The target was a bacterial shikimate kinase.

Target sequence: MNYYLIGMMGSGKTTIGNLLSKELDHNFFDIDQIIEKNYKTTISNFFEIYGEKKFRDSESSMLKKLNGGIISCGGGIILNNDNISFMKDNGICILLKASTKTLKSRLNGNNSRPLLKQYKDKTKIDKIWKERREKYLYAADYKFNTDQKTPVQIASKIIETIFL

Starting minibinder: MTEELVKKARERFKEVREAKNNEELIKAQVRLIITAKKLGNQEFDKLSDELWRVKRKILRTEGEEQKKLKKKQKEVVKEMFKVLERILAES

In silico complex, binder last:
């Protein structure tokens, strides 16, 4: 039984996924981190060296290999309809939502590394959301707004709503 | 089925009995089910698969049919805990 966390970068997927794993004593996987570890590079450098097609193929391949846990998916996982179908057949999809304002604030908020080139221009966050929102909403079995809520509050709500 | 896993499952079952509120009860029940699946018991695993099927049907339904499925979900969970209690008593 898989629990897929989907949403825009900065929506809290990894933080909330780790909290769920700790609270439930359940496996946690982060697809992007696994790809970075396997190729010994950042996602940004992966795109430059190998191209987007290679990344999307690696992403889909890793999605299909992971079983029995809480799975943090990259922001673009839903761009491939086969990935959406796979997730709906093999688990529950959990959309973590955040307003553009919240996402911009989280991306500005400290010494965070540049996470992806697509977020370097903060005005592009609105464009990326508009392009992807229908696919996120279609894929999602459950939706949780993360604005003005702590990761602990969100994790508790997820557990109460869907794990039993 | 290891002695360590059985001991952990007993600890999780105690957490369910001692839960003080609904949030703690849900967390304890989920932890217990996750631990119990590691025991490899065939009867429990069949009920776990049934629970999964019922939960997926609930997502696709509404109204009175959904209410019936939620009742079925509770019945499956109750049976899962009965089977697990028997397994732990036998080990």
């Amino acid at each position: 039984m898989n629990y897929y966390l989907i949403g825009m970068m900065g929506s809290g997927k990894t933080t909330i996924g780790n909290l769920l794993s700790k609270e439930l004593d359940h496996n946690f996987f982060d697809i992007d981190q696994i790809i970075e570890k396997n190729y010994k590079t950042t996602i940004s450098n992966f795109f430059e060296i190998y191209g987007e097609k290679k990344f999307r193929d690696s992403e889909s391949s890793m999605l299909k290999k992971l079983n029995g846990g809480i799975i943090s998916c990259g922001g673009g996982i839903i761009l491939n309809n086969d990935n959406i179908s796979f997730m709906k057949d093999n688990g529950i999809c959990i959309l973590l939502k955040a307003s553009t304002k919240t996402l911009k604030s989280r991306l500005n908020g400290n010494n965070s590394r540049p996470l992806l080139k697509q977020y370097k221009d903060k005005t592009k966050i609105d464009k990326i959301w508009k392009e992807r929102r229908e696919k996120y909403l279609y894929a999602a079995d459950y939706k949780f707004n993360t604005d003005q809520k702590t990761p602990v509050q969100i994790a508790s709500k997820i557990i109460e709503t869907i794990f039993l | 089925m290891t002695e360590e896993l059985v001991k952990k499952a007993r600890e999780r079952f105690k957490e369910v009995r001692e839960a003080k509120n609904n949030e703690e009860l849900i967390k304890a029940q989920v932890r217990l089910i996750i631990t119990a699946k590691k025991l490899g018991n065939q009867e429990f695993d069949k009920l776990s698969d049934e629970l999964w099927r019922v939960k997926r049907k609930i997502l696709r339904t509404e109204g009175e049919e959904q209410k019936k499925l939620k009742k079925k979900q509770k019945e499956v969970v109750k049976e899962m805990f009965k089977v697990l209690e028997r397994i732990l008593a036998e080990s």

All structures and binding effects described here were predicted by computation, and none was measured.

## Trial 1: position 29

One would expect the variant with Q to F at position 29, compared with the parent sequence (the best design so far), to bind the target more weakly. On binder helix 2, Q29 had rested against L164, the target's last residue. The phenylalanine gave up that contact and only grazed target F163, suggesting that its rigid ring fitted poorly. Q29 stayed.

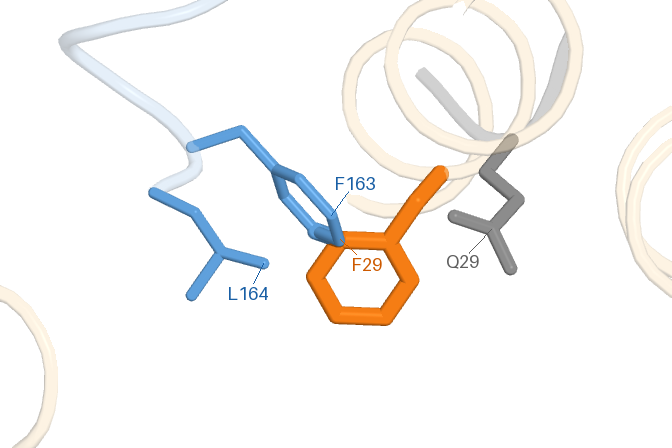
Q to F at position 29 near target F163 and L164, with the old side chain gray, the new one orange and target residues blue. Only one of the repeated predictions is pictured each time, with dashes for its possible hydrogen bonds; the text counts only contacts that most of the models share.

## Trial 2: position 56

It would seem that R to K at position 56 left predicted affinity higher. On helix 3, R56 had hydrogen-bonded to the backbone of target K88. Lysine kept that bond, added one to the G91 backbone and formed a salt bridge with target D141. The charge was unchanged, so the compact amine probably fitted among these partners better than arginine's broad tip. K56 entered the parent sequence.

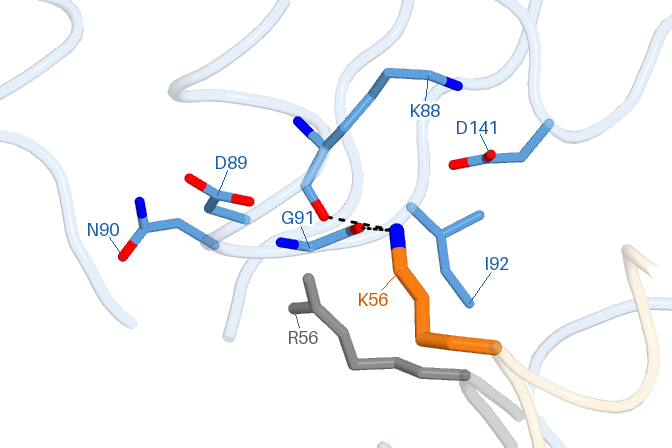
R to K at position 56, with target K88, G91 and D141.

## Trial 3: position 59

Following L to Y at position 59, predicted binding was reduced. Both side chains lay against target D141 and Y142, but contacts shifted elsewhere. Binder W52 left target G91, and binder K55 lost its hydrogen bond to target Y3, although K55 and binder I26 found new contacts. The larger ring may have nudged helix 3 out of place. L59 stayed.

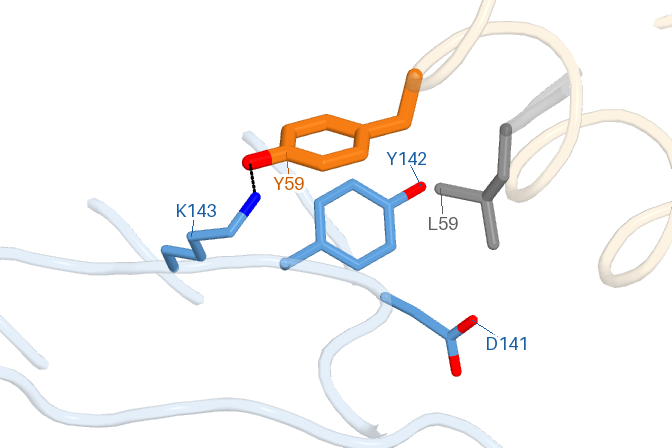
L to Y at position 59, with target D141, Y142 and K143.

## Trial 4: positions 30 and 52

For this binder, V to K at position 30 with W to Y at position 52 greatly hindered predicted binding. V30, on helix 2, had nestled against target L24, F163 and L164, while W52, on helix 3, had covered target M1, Y3, G91 and I92. The variant could not be placed reliably on the target. Burying lysine in a hydrophobic patch was a plausible cause, but the mutations were not separated. Both were dropped.

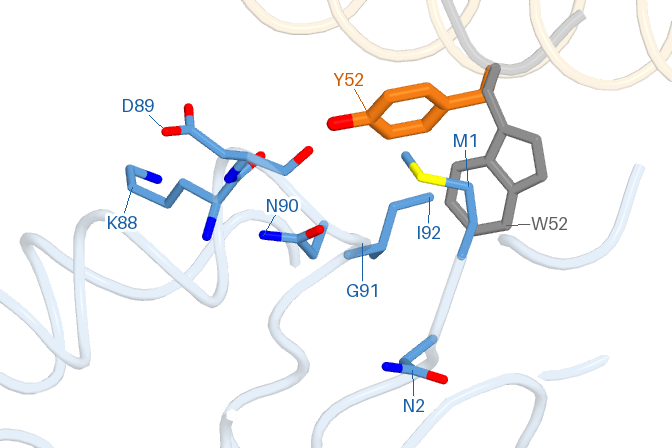
W to Y at position 52, overlaid on the parent's pose, with target M1, G91 and I92.

## Trial 5: position 52

One would expect the variant with W to D at position 52 to bind about as tightly as the parent sequence. Of the tryptophan's partners, aspartate reached only target M1. Meanwhile, binder K56 moved its hydrogen bond from the target's G91 backbone to that of D89, while resting against G91. The large ring was apparently dispensable, which cast more suspicion on K30 in the previous trial. With no gain, W52 remained.

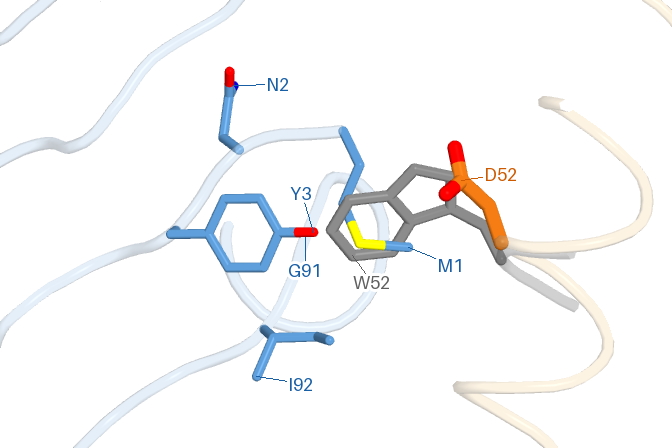
W to D at position 52, with target M1, Y3, G91 and I92.

## Trial 6: positions 38 and 56

It would seem that K to R at position 38 with K to E at position 56 left predicted affinity far lower. K38, on helix 2, had made no lasting target contact, whereas K56 had engaged target D141 and nearby backbone. No dependable binding arrangement emerged. The charge reversal beside D141 was the likelier cause, though it was not isolated. Neither mutation was kept.

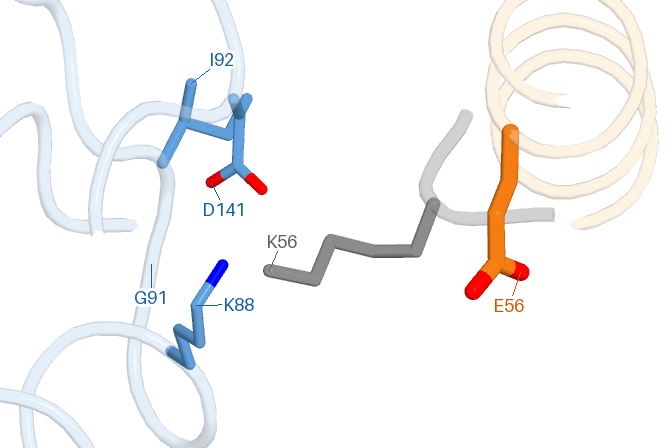
K to E at position 56, with target K88, G91 and D141.

## Trial 7: position 56

Following K to D at position 56, predicted binding was sharply reduced. This time a single mutation left the binder's placement uncertain. Aspartate cannot donate hydrogen bonds to backbone carbonyls such as those of target K88 and G91, and it would be expected to repel target D141. The same chemistry could account for the glutamate result. K56 stayed.

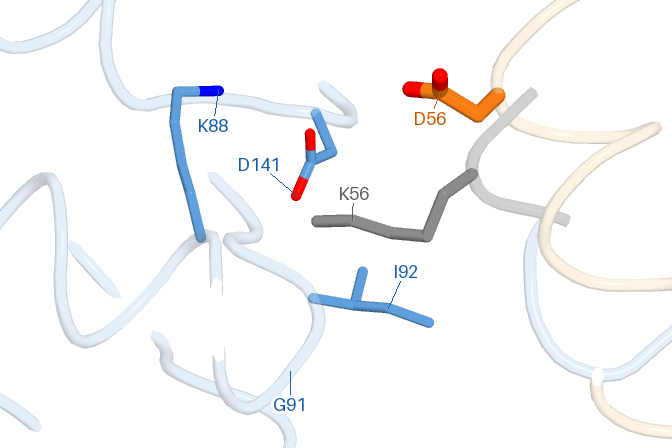
K to D at position 56, with target K88, G91 and D141.

## Trial 8: positions 52 and 73

For this binder, W to D at position 52 with Q to H at position 73 helped predicted binding. D52 again touched only target M1. On helix 4, H73 preserved the glutamine's hydrogen bond to the target L164 backbone. Binder I26 gained contact with L164, binder K55 bonded to the target F163 backbone, and K56 again switched its bond from G91 to D89.

Since D52 alone had been neutral, the gain pointed to H73, at least in that company. It may have helped seat the target's tail. Both mutations were carried forward.

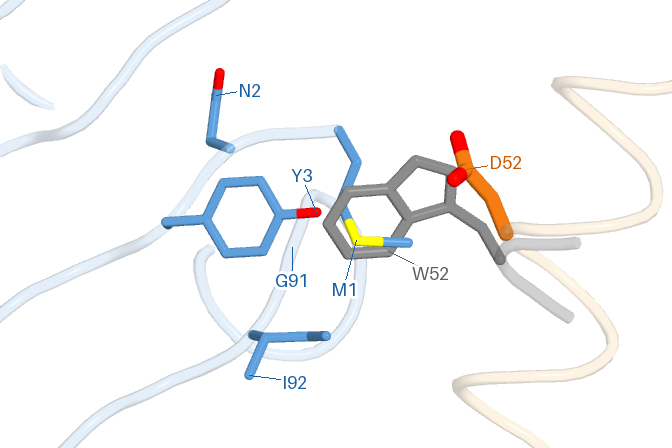
W to D at position 52, with target M1, Y3, G91 and I92.

## Trial 9: position 33

One would expect the variant with I to V at position 33, compared with the parent sequence, to bind more weakly. Either residue merely brushed target L164, but with valine, the helix 2 neighbors I26 and V30 both lost touch with it. Removing one carbon seemed to loosen the hydrophobic cradle around that leucine. I33 stayed.

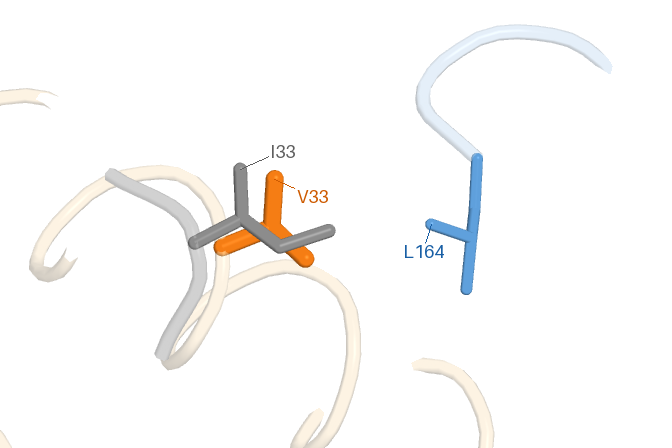
I to V at position 33, with target L164.

## Trial 10: positions 23 and 31

It would seem that E to Y at position 23 with R to E at position 31, both on helix 2, left predicted affinity much lower. Tyrosine lost the hydrogen bond to target S156 but lay along S156, I159 and E160, removing a negative charge near E160. R31 had touched target L24 and held target E23 by a salt bridge and a backbone hydrogen bond. Its replacement faced that glutamate with a like charge.

On helix 1, binder K8 and R12 lost their salt bridges to target D25. New contacts, including binder K38 with D25, evidently did not compensate. Both mutations were discarded.

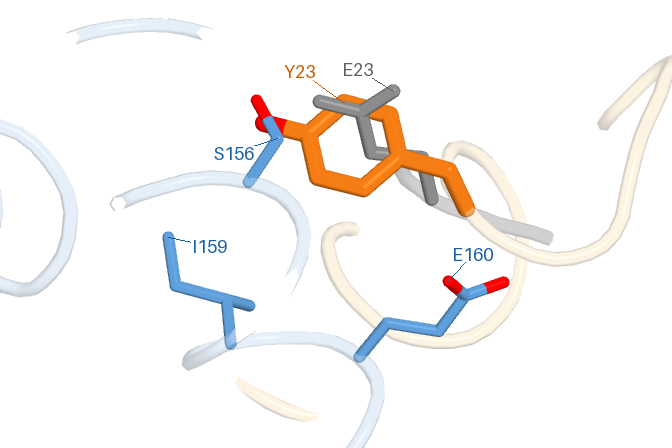
E to Y at position 23, with target S156, I159 and E160.

## Trial 11: positions 12 and 55

Following R to Q at position 12 with K to E at position 55, predicted binding was greatly reduced. R12 had paired with target D25. K55, on helix 3, had touched target L164 and hydrogen-bonded to Y3 and the backbones of I162 and F163. The variant's position could not be trusted, and either loss might explain this, since glutamine lacks the charge and glutamate cannot donate those bonds. Neither was kept.

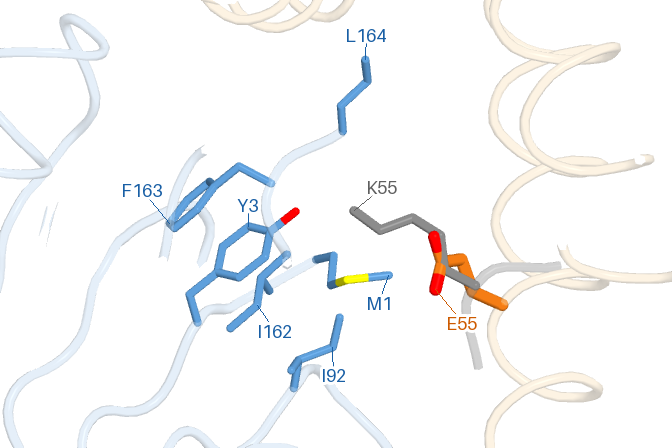
K to E at position 55, overlaid on the parent's pose, with target Y3, I162, F163 and L164.

## Trial 12: positions 27 and 31

For this binder, K to R at position 27 with R to E at position 31 severely hindered predicted binding. On helix 2, R27 retained the lysine's salt bridge to target E23 but lost contact with I159, and E31 found no stable partner. Despite some added hydrophobic contacts, binder E23 released target S156, and K8 and R12 again released target D25. That recurring loss implicated E31, although it was never tried alone. The parent sequence stood.

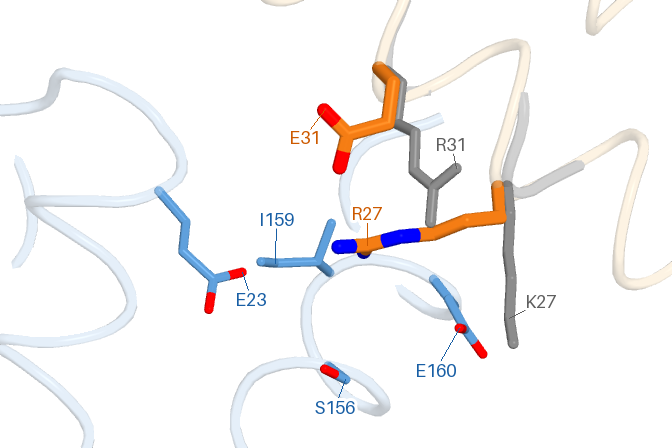
K to R at position 27 and R to E at position 31, with the old binder overlaid on the new pose, near target E23 and I159.

## Trial 13: position 55

One would expect the variant with K to R at position 55 to bind more weakly than the parent sequence. Arginine kept the hydrogen bonds to target Y3 and I162 but lost the contacts with F163 and L164. Binder K56 also slipped off target G91, and binder V77 off L164. Positive charge alone was apparently insufficient where lysine's shape fitted the target's tail. K55 stayed.

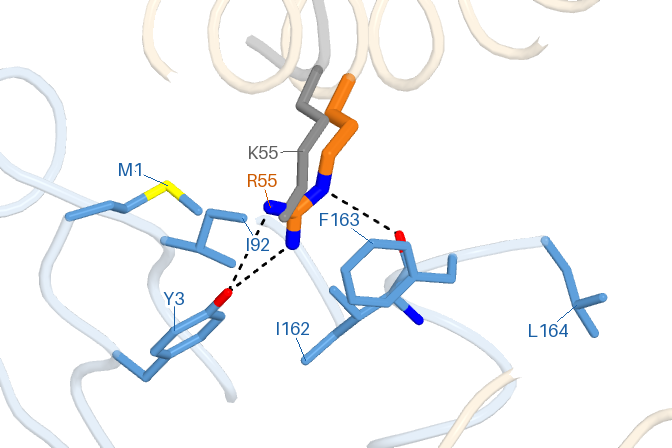
K to R at position 55, with target Y3, I162, F163 and L164.

## Trial 14: positions 55 and 56

It would seem that K to R at position 55 with K to E at position 56 left predicted affinity far lower. In the parent, K55 had held the target's tail, while K56 had bonded to the target D89 backbone and touched G91. No credible complex was obtained. R55 alone had cost less, consistent with further harm from an acid at 56. Both lysines were retained.

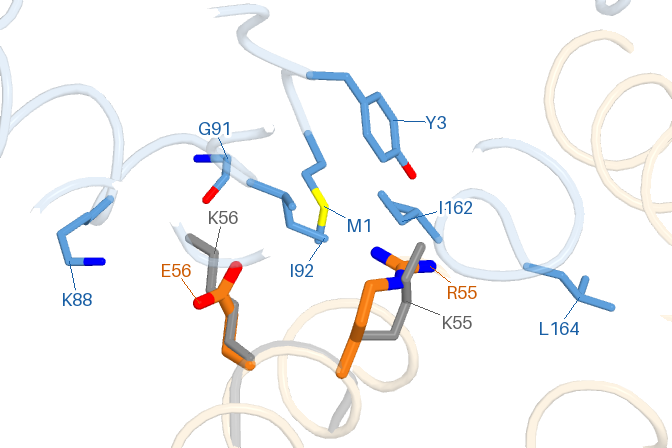
K to R at position 55 and K to E at position 56, overlaid on the parent's pose, with target Y3, K88, G91 and I162.

## Trial 15: positions 23 and 59

Following E to K at position 23 with L to I at position 59, predicted binding was enhanced. K23 gave up the hydrogen bond to target S156, now only skimming it, but removed the like-charge pairing with target E160. I59 kept contact with target D141 and Y142 and also reached I92. Binder R31 lost its salt bridge to target E23, though its backbone bond survived. Relieved repulsion, snugger packing or both could explain the gain, and both mutations were kept.

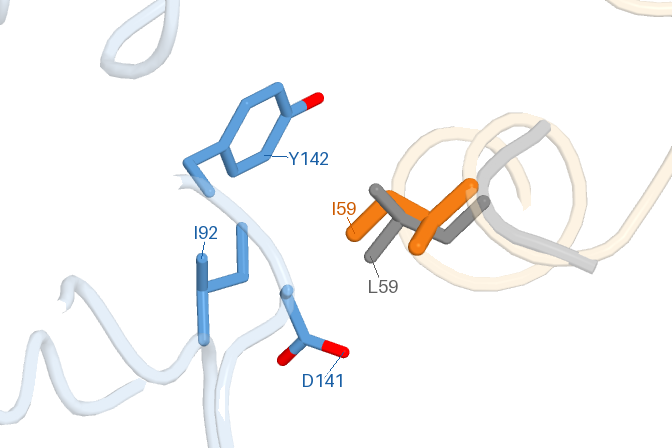
L to I at position 59, with target I92, D141 and Y142.

## The resulting design

The best design overall carried K23, D52, K56, I59 and H73. It was predicted to bind far better than the starting design, with a confidently modelled interface.

Final sequence: MTEELVKKARERFKEVREAKNNKELIKAQVRLIITAKKLGNQEFDKLSDELDRVKKKIIRTEGEEQKKLKKKHKEVVKEMFKVLERILAES

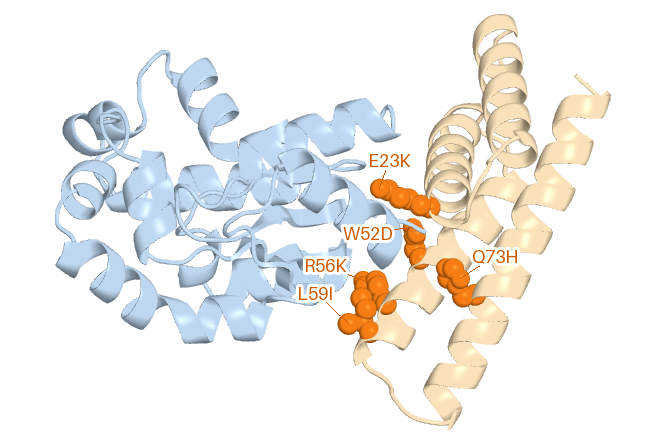
The whole final complex, with the target pale blue, the binder pale orange and side chains that differ from the start as orange spheres.

## What this target wants

The predictions favored a close fit around the target's tail, with hydrophobic binder residues I26, V30 and I33 beside it, Q29 against L164 and H73 bonding to its backbone. Lysine was preferred over arginine at both 55 and 56, where it could donate hydrogen bonds to target backbone. Binder K8, R12 and K27 supplied positive partners for target D25 and E23, and R31 held the E23 backbone. Position 59 suited a branched aliphatic residue, 23 accommodated lysine, and 52 needed no large ring.

The predictions argued against an acid at 56, aromatic rings at 29 or 59, and shortening I33. Acids at 31 or 55 and lysine at 30 also looked best avoided, though that evidence came only from paired mutations.